# Mutations in a minibinder against a transglycosylase SLT domain

The starting design is an 83-residue minibinder that rests two helices against a transglycosylase SLT domain-containing protein from Pseudomonadota. All structures and binding outcomes described here are computed predictions, and none comes from an experiment.

Target sequence: MGLDPHQLREFVIRPSLQRLDLWSKAAEELIVGTGIQESGLRHLHQIGSGPALGLWQMEPKTHTDIWENFLHFRTKLSLKVLGPYTKPDHTRLVWDLAYSCSMCRIHYLRCPESLPPAGDIEGQANFWKKHYNTPLGAGTPGQYIDNWQRSIGK

Starting design: NKKERIQIMIEATEELISETFEKYLEVYEEREKVADKLYRSGSDDEDDEDSKKYKELSRELQILAFDIAILQLKLGILKKEAQ

Computed backbone of the complex, before any changes:
């Protein structure tokens, strides 16, 4: 049994995105949907299958790329993401839900395309597949939609 | 005074998260030592004691990671109450 997506949205994702000044209903939906698809909100560490970490399954190399090639140039945002810490630390993807969902949000912020609108789950599934899923990822937009329906839609 | 009680609970929860993550790191380091031993030995015996230990430690890491997730959700709830 995984975390309740409604509680995760209200008490972790929404406050985290608001703190970064990156919240919208569309962003919140995409971030919780991505978490549901990537981990079922059940595991923070992927054992024996690859380097992806936490509920949002971000790889350490992606984490490094975001910091070195995006956040490095955005001082105010970087300080908000770091919080009380002085340097990036990918282990926070495992144990810090606010950090982890924030990094997921920033990954999408790097995309030049506008986020699909709130309620457009099919558009969000396609956006996730295009921009978040790895080239070797087995997941499909159909799976994303099915997982959303089973977790949020009911 | 209610705000002070919520702040005390926040700090206690943060301390629990820190303690649980320290335990996670200890188990992770132990599993990595077992992984290194398995790599060096080249053992292909799935009933090998080190192979069984690796799986046991991996399950313990999953449990500890989920415990941290629950505490992080509790922390989010408490922080909203403190606003």
């Amino acid at each position: 049994m995984g975390l309740d997506p409604h509680q995760l949205r209200e008490f972790v994702i929404r406050p985290s995105l608001q703190r970064l000044d990156l919240w919208s209903k569309a962003a919140e939906e995409l971030i919780v949907g991505t978490g549901i698809q990537e981990s079922g909100l059940r595991h923070l560490h992927q054992i024996g299958s690859g380097p992806a970490l936490g509920l949002w399954q971000m790889e350490p190399k992606t984490h490094t790329d975001i910091w070195e090639n995006f956040l490095h140039f955005r001082t105010k945002l970087s300080l908000k993401v770091l919080g009380p810490y002085t340097k990036p630390d990918h282990t926070r993807l495992v144990w810090d839900l606010a950090y982890s969902c924030s990094m997921c949000r920033i990954h999408y912020l790097r995309c030049p395309e506008s986020l699909p609108p709130a309620g457009d789950i099919e558009g969000q599934a396609n956006f996730w597949k295009k921009h978040y899923n790895t080239p070797l990822g087995a997941g499909t937009p159909g799976q994303y939609i099915d997982n959303w329906q089973r977790s949020i839609g009911k | 005074n209610k705000k002070e009680r919520i702040q005390i609970m926040i700090e206690a929860t943060e301390e629990l998260i820190s303690e649980t993550f320290e335990k996670y790191l200890e188990v992770y380091e132990e599993r990595e030592k077992v992984a290194d031993k398995l790599y060096r030995s080249g053992s292909d015996d799935e009933d090998d004691e080190d192979s069984k230990k690796y799986k046991e430690l991996s399950r313990e890491l999953q449990i500890l990671a989920f415990d941290i997730a629950i505490l992080q959700l509790k922390l989010g709830i408490l922080k909203k109450e403190a606003q």

The binder's second helix supplies most of the interface. Its Ala65, Phe66 and Ala69 cover a patch of target loops formed by Gly2, Leu3, Arg42 and Leu44. Binder Ile68 and Gln72 lie against target Trp95, with Gln72 also hydrogen bonding to that residue's backbone and touching target Leu97. Farther along, binder Leu73, Ile77 and Lys80 follow the target helix that carries Gln7, Glu10 and Phe11. From the binder's first helix, Phe21 meets target Trp95, while Tyr24 touches target Val94 and hydrogen bonds to target His45.

Each round mutates the reference, meaning the best design so far.

## Round 1

When Arg31 to Val, Ala69 to Val and Ile77 to Pro are introduced into the starting design, predicted binding declines. In the reference, Arg31 grazes target Ile47, Ala69 sits against target Leu3 and Leu44, and Ile77 lies on target Phe11. The variant cannot be placed reliably, so its contacts are unknown. Proline may disrupt the second helix and valine may crowd position 69, but neither effect is isolated.

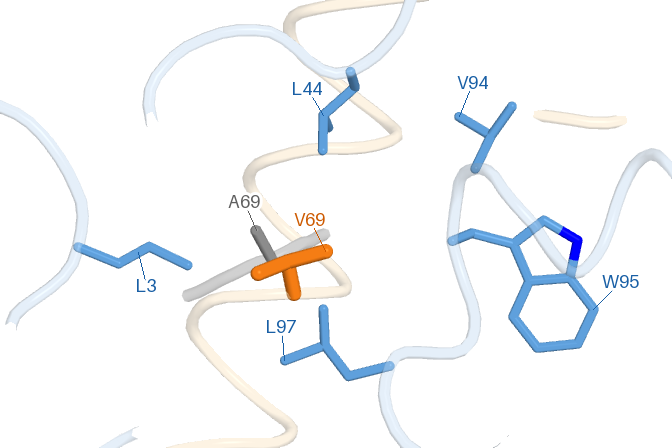
Ala69 to Val near target Leu3, Leu44 and Leu97, with the old side chain in gray, the new one in orange and target residues in blue. These views use one predicted model apiece and draw its polar contacts as dashes; the text goes by what most predictions agree on, which may be fewer bonds.

## Round 2

In the variant with Ala69 to Ile and Ile77 to Asn, the modelled association is far weaker than in the reference. No dependable binding geometry emerges. Isoleucine may be too bulky beside target Leu3 and Leu44, and polar asparagine is probably a poor partner for target Phe11. Either could account for the loss.

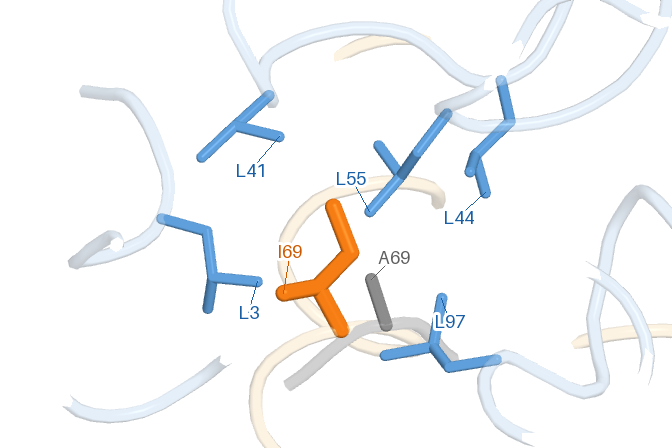
Ala69 to Ile among target Leu3, Leu41, Leu44, Leu55 and Leu97.

## Round 3

According to the prediction, the Gln62 to His variant binds worse than the reference. Gln62, on the second helix, has no consistent target partner in the starting design, and the variant's placement is uncertain. The contacts do not explain the decline.

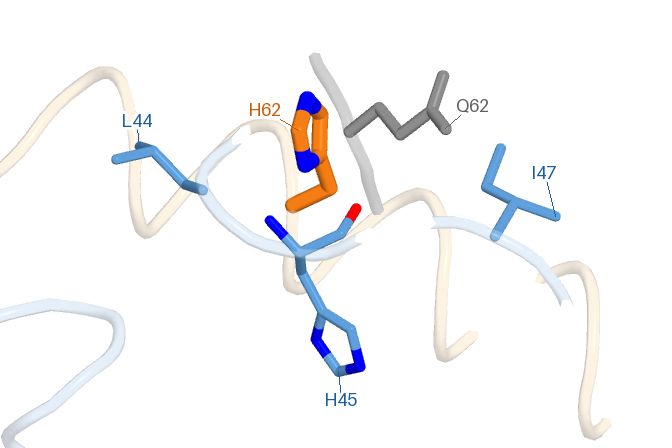
Gln62 to His near target Leu44, His45 and Ile47.

## Round 4

With Tyr24 to Gly and Ile70 to Trp, the computed interface is likely worse than that of the reference. Glycine removes the side chain that reaches target His45 and Val94, and it tends to destabilize helices. Tryptophan adds bulk where Ile70 only brushes target Leu3. Either could matter, but the variant has no reliable pose to inspect. The starting design remains the reference.

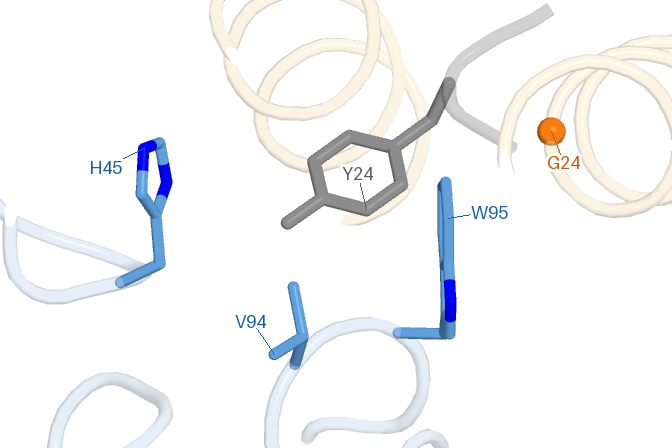
Tyr24 to Gly beside target His45, Val94 and Trp95.

## Round 5

There is reason to expect that Lys80 to His makes binding much stronger. Near the end of the second helix, Lys80 forms a salt bridge with target Glu10 and leans on target Phe11. Histidine gives up the salt bridge but keeps the Phe11 contact. A plausible reading is that a compact ring suits this aromatic neighbour better than a flexible chain does, and that the charge pair contributes little. His80 is carried forward.

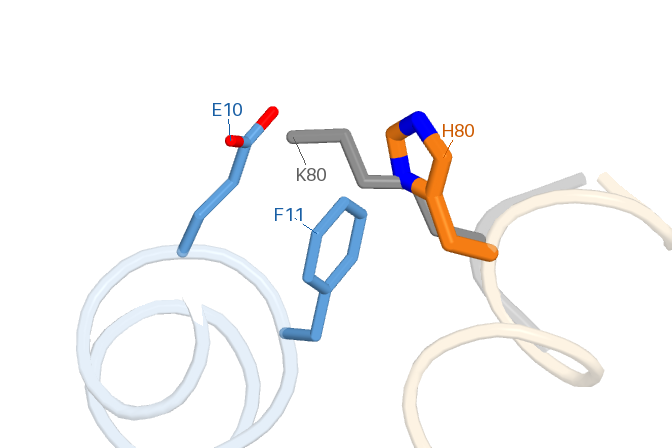
Lys80 to His beside target Glu10 and Phe11.

## Round 6

For Tyr24 to Gln, the predicted effect on binding is strongly destabilizing. The reference tyrosine hydrogen bonds to target His45 and rests against both His45 and Val94, whereas the variant finds no convincing placement. Glutamine can form hydrogen bonds too, so the loss suggests that the ring's reach and packing surface matter.

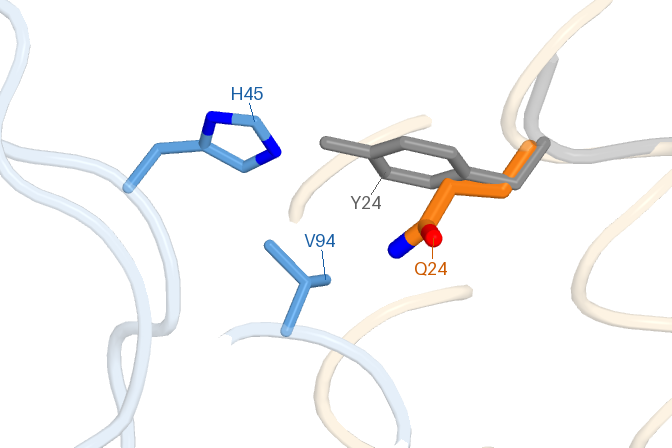
Tyr24 to Gln near target His45 and Val94, with the variant superimposed on the earlier design's pose.

## Round 7

When Ile68 to Met and Ile70 to Trp are introduced into the reference, predicted binding falls sharply. These second-helix isoleucines respectively press on target Trp95 and skim target Leu3, and their replacements' contacts cannot be assigned. Trp70 also accompanies the decline in round 4, which hints at excess bulk, but it is not tested alone. The more flexible methionine may also fit target Trp95 less well.

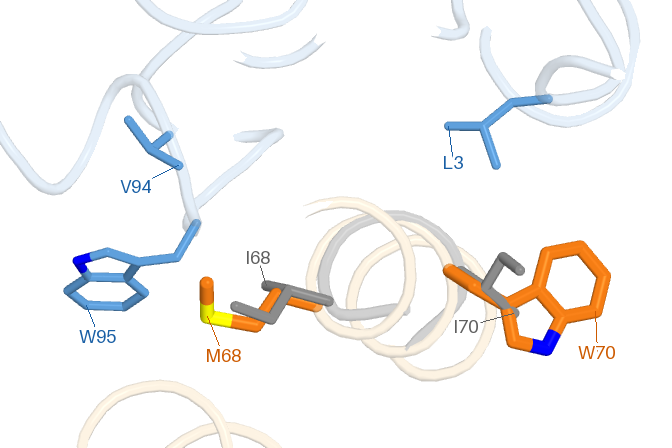
Ile68 to Met and Ile70 to Trp with target Leu3, Val94 and Trp95.

## Round 8

In the Asp50 to Asn variant, modelled binding is about as strong as in the reference. Neither side chain engages the target from this early part of the second helix, which probably explains why removing the charge matters so little. The mutation is not retained.

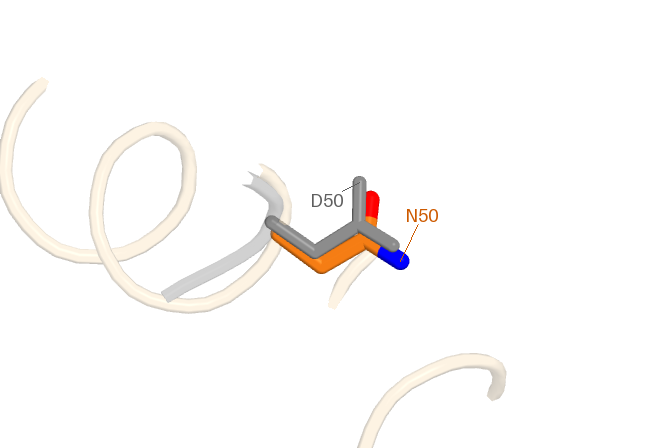
Asp50 to Asn, with the old binder superimposed on the new pose and no target residue near enough to draw.

## Round 9

According to the prediction, the Tyr24 to Glu variant binds far worse than the reference. Its position on the target is unresolved. Like glutamine, glutamate lacks the ring that lies against target His45 and Val94. Since the neutral and charged replacements both fare badly, loss of tyrosine is a likelier cause than the added charge.

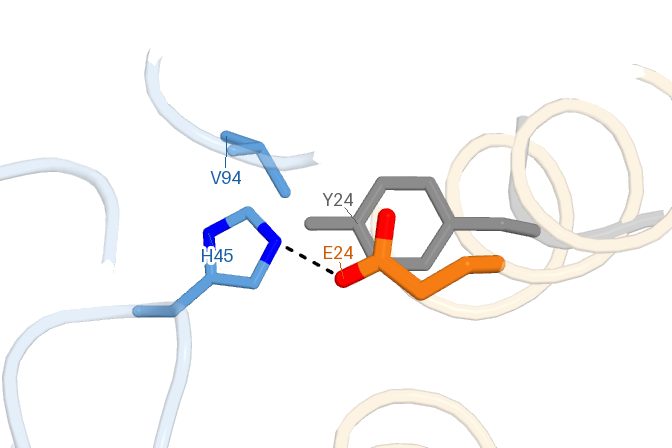
Tyr24 to Glu beside target His45 and Val94.

## Round 10

With Phe21 to Leu and Lys79 to Glu, the computed interface is likely far better than that of the reference. Leu21 preserves the first helix's contact with target Trp95, while position 79 has no lasting target contact before or after. Elsewhere, binder Tyr24 gains packing against target Trp95, and binder Ile70 settles onto target Leu3. Binder Gln72 loses its packing against Trp95 but gains a hydrogen bond to the backbone of target Leu97.

The smaller leucine may let the helices seat more closely, although an electrostatic contribution from Glu79 cannot be excluded. Both mutations join His80 in the new reference.

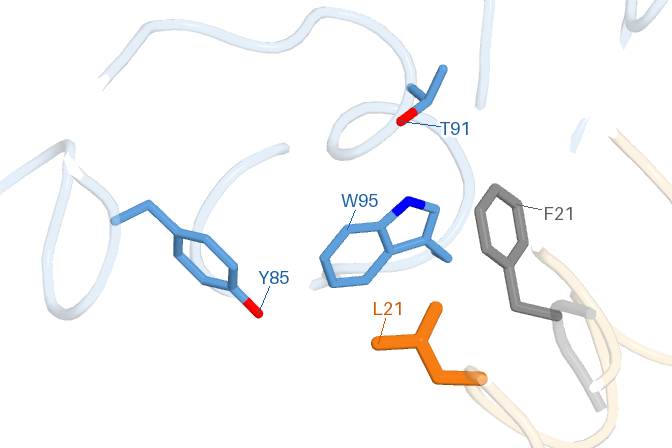
Phe21 to Leu near target Tyr85, Thr91 and Trp95.

## Round 11

Ser51 to Gln together with Gln62 to His is expected to make binding neither appreciably stronger nor weaker. Neither second-helix position holds a steady contact in the reference. Gln51 adds none, and His62 only grazes target Arg42 and His45, apparently too lightly to matter. Neither mutation is kept.

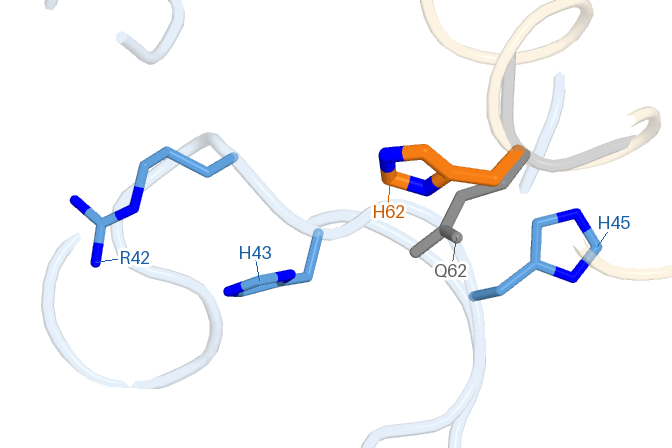
Gln62 to His near target Arg42, His43 and His45.

## Round 12

For Lys55 to Arg combined with Gln62 to His, the predicted verdict is roughly neutral. Position 55, on the second helix, finds no regular partner with either side chain. His62 skims the target loop from Arg42 to His45 without firm packing, consistent with the lack of change. The reference stands.

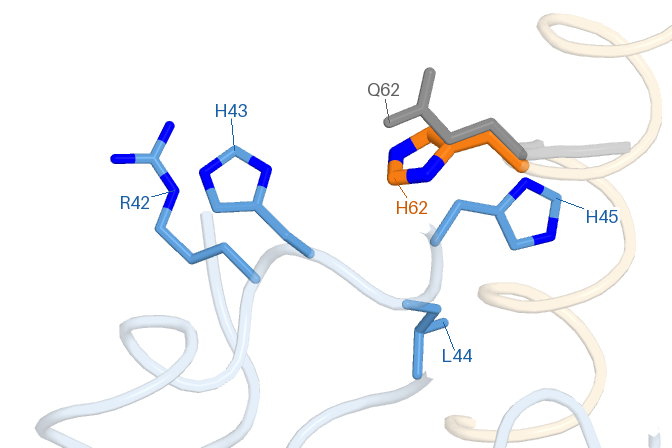
Gln62 to His alongside target Arg42, His43, Leu44 and His45.

## Round 13

When Leu21 to Trp and Phe66 to Tyr enter the reference, predicted binding drops steeply. Trp21 reaches target Thr91 and Val94 as well as Trp95. Tyr66 stays on target Gly2 and Leu3, exchanges Leu44 for Arg42, and hydrogen bonds to the backbone of target Met1.

However, binder Tyr24 leaves target Trp95, and binder Gln72 loses its bond to the target Leu97 backbone, lying instead against target Trp95 and Asp96. This partly reverses the rearrangement of round 10, suggesting that bulk at position 21 impairs seating even while adding contacts. Tyr66 may share responsibility, and both mutations are dropped.

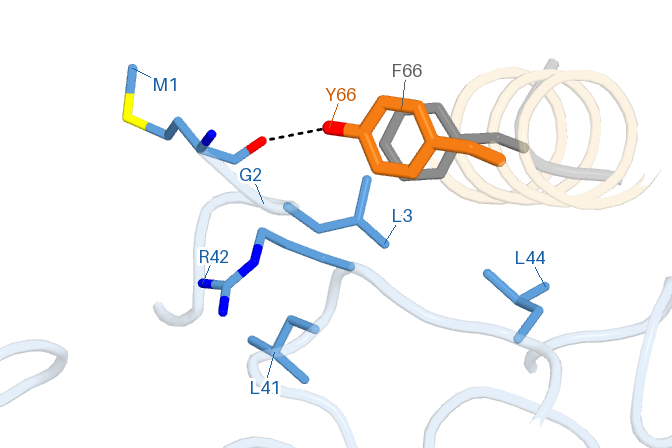
Phe66 to Tyr among target Met1, Gly2, Leu3, Arg42 and Leu44.

## Round 14

In the variant with Tyr24 to Val, Leu61 to Phe and His80 to Ile, the modelled association is much weaker than in the reference. Val24 loses tyrosine's contacts with target Val94 and Trp95. Phe61 reaches Val94 from a previously unengaged position, Ile80 stays on target Phe11, and binder Tyr28 gains a hydrogen bond to target His90. Meanwhile, binder Ile70 slips off target Leu3, and binder Gln72 loses its bond to the target Leu97 backbone.

The result agrees with earlier losses on replacing Tyr24, though the three mutations cannot be separated. None is retained.

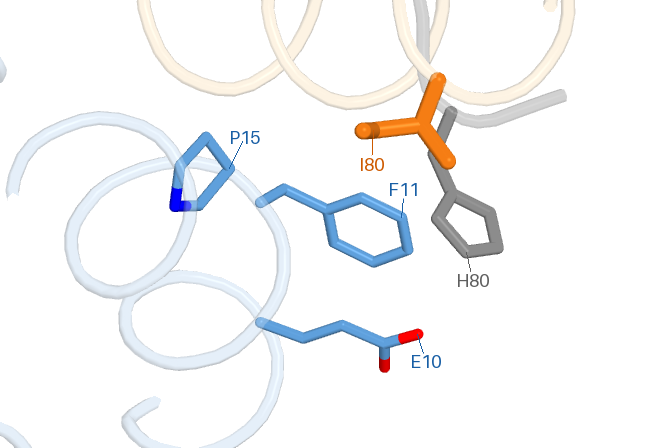
His80 to Ile near target Glu10, Phe11 and Pro15.

## Round 15

According to the prediction, the variant with Gln62 to His alone binds about as well as the reference. Histidine rests on target His45 where glutamine has no steady partner, yet the contact brings no evident benefit, and Gln62 stays. The same mutation is unfavorable in round 3, so its effect seems to depend on the surrounding design.

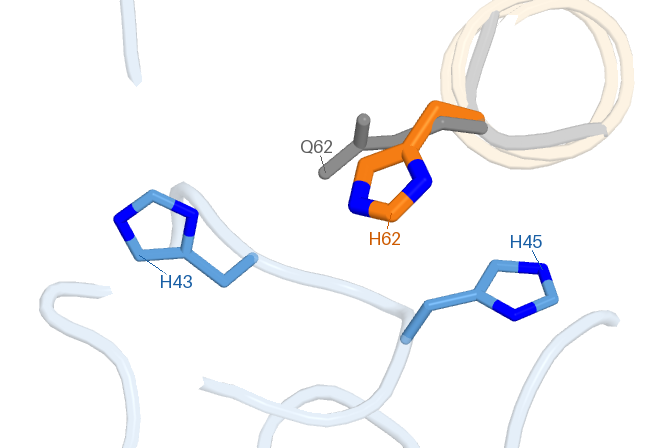
Gln62 to His beside target His43 and His45.

## Round 16

With Asp47 to Glu, Lys55 to Arg and Ile63 to Asp, the computed interface is likely better than that of the reference. Binder positions 47, in the loop, and 63, in the second helix, have no stable target contact before or after. Unlike the lysine it replaces, Arg55 lies against target Ile47, and binder Ser58 and Arg59 join it there. Binder Gln62 gains a hydrogen bond to the backbone of target Arg42.

The gain plausibly comes from this wider hold on the target loop. Arg55 makes no such contact in round 12, so it may depend on the accompanying mutations or on keeping Gln62. All three mutations are carried forward.

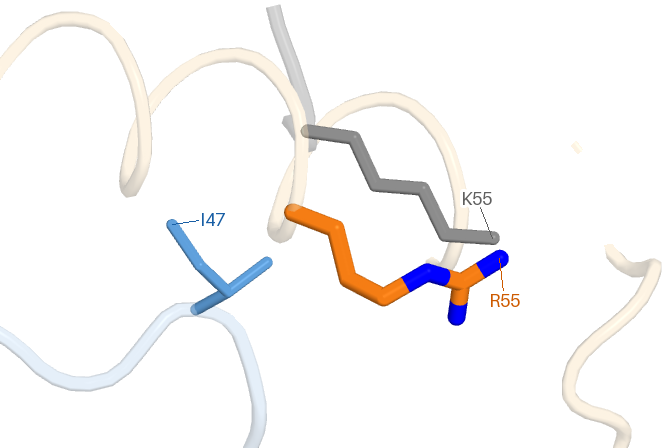
Lys55 to Arg beside target Ile47.

## Round 17

There is reason to expect that Phe66 to Val, Ile70 to Leu and Ile77 to Val together make binding much weaker. Phe66 spans target Gly2, Leu3, Arg42 and Leu44, whereas valine scarcely reaches Leu44. Leu70 and Val77 keep the respective contacts with target Leu3 and Phe11, but binder Arg55 leaves target Ile47. Loss of the ring at position 66 is the likeliest cause, although it is not isolated. The reference is unchanged.

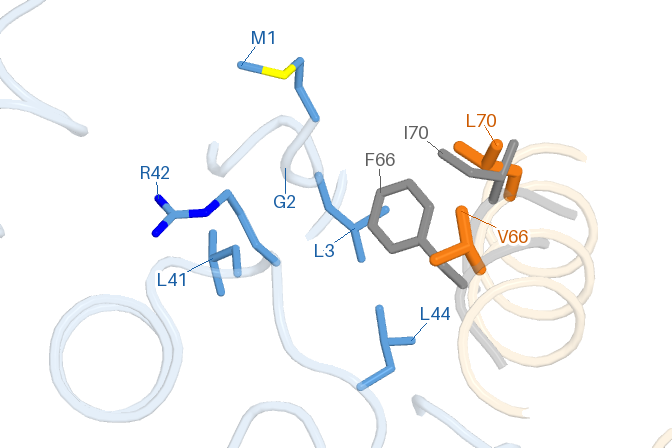
Phe66 to Val and Ile70 to Leu near target Gly2, Leu3, Arg42 and Leu44.

## The final design and what the target favors

The best design is that of round 16, which is predicted to bind far better than the start and has a confidently modelled interface. It carries Phe21 to Leu, Asp47 to Glu, Lys55 to Arg, Ile63 to Asp, Lys79 to Glu and Lys80 to His.

Final design: NKKERIQIMIEATEELISETLEKYLEVYEEREKVADKLYRSGSDDEEDEDSKKYRELSRELQDLAFDIAILQLKLGILEHEAQ

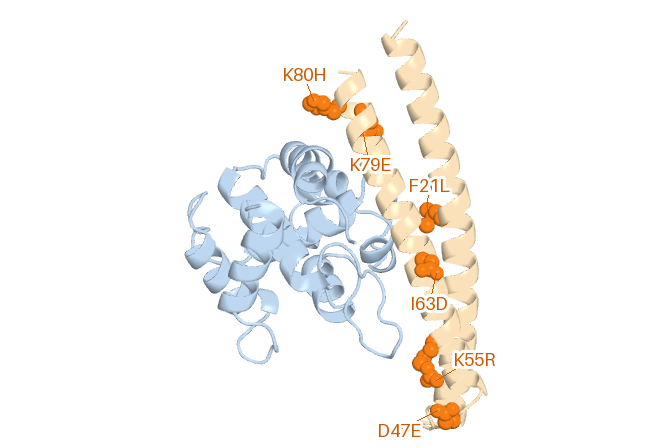
The final complex, with the target in pale blue, the binder in pale orange and side chains that differ from the start as orange spheres.

The predictions favor a largely hydrophobic helical face supported by hydrogen bonds to the target backbone. Single mutations give the clearest support to binder Tyr24, which engages target His45, Val94 and Trp95, and to histidine over lysine at binder position 80, beside target Phe11.

Combined mutations suggest that side-chain size must match each site. They favor the binder's Leu21 and Ile68 against target Trp95, its Phe66 across target Gly2, Leu3, Arg42 and Leu44, a small residue at position 69, and a hydrophobic one at 77 against target Phe11. In the final model, binder Gln62 bonds to the backbone of target Arg42, Leu44 and His45, and binder Gln72 to that of target Trp95 and Leu97. Binder Arg55, Ser58 and Arg59 extend the interface over target Ile47.

The predictions disfavor replacing Tyr24. Less certainly, they argue against shrinking Phe66, adding bulk at binder positions 21, 69 or 70, and placing proline or asparagine at 77. Extra contacts appear to offer little when they come at the cost of the existing fit around target Trp95 and Leu97.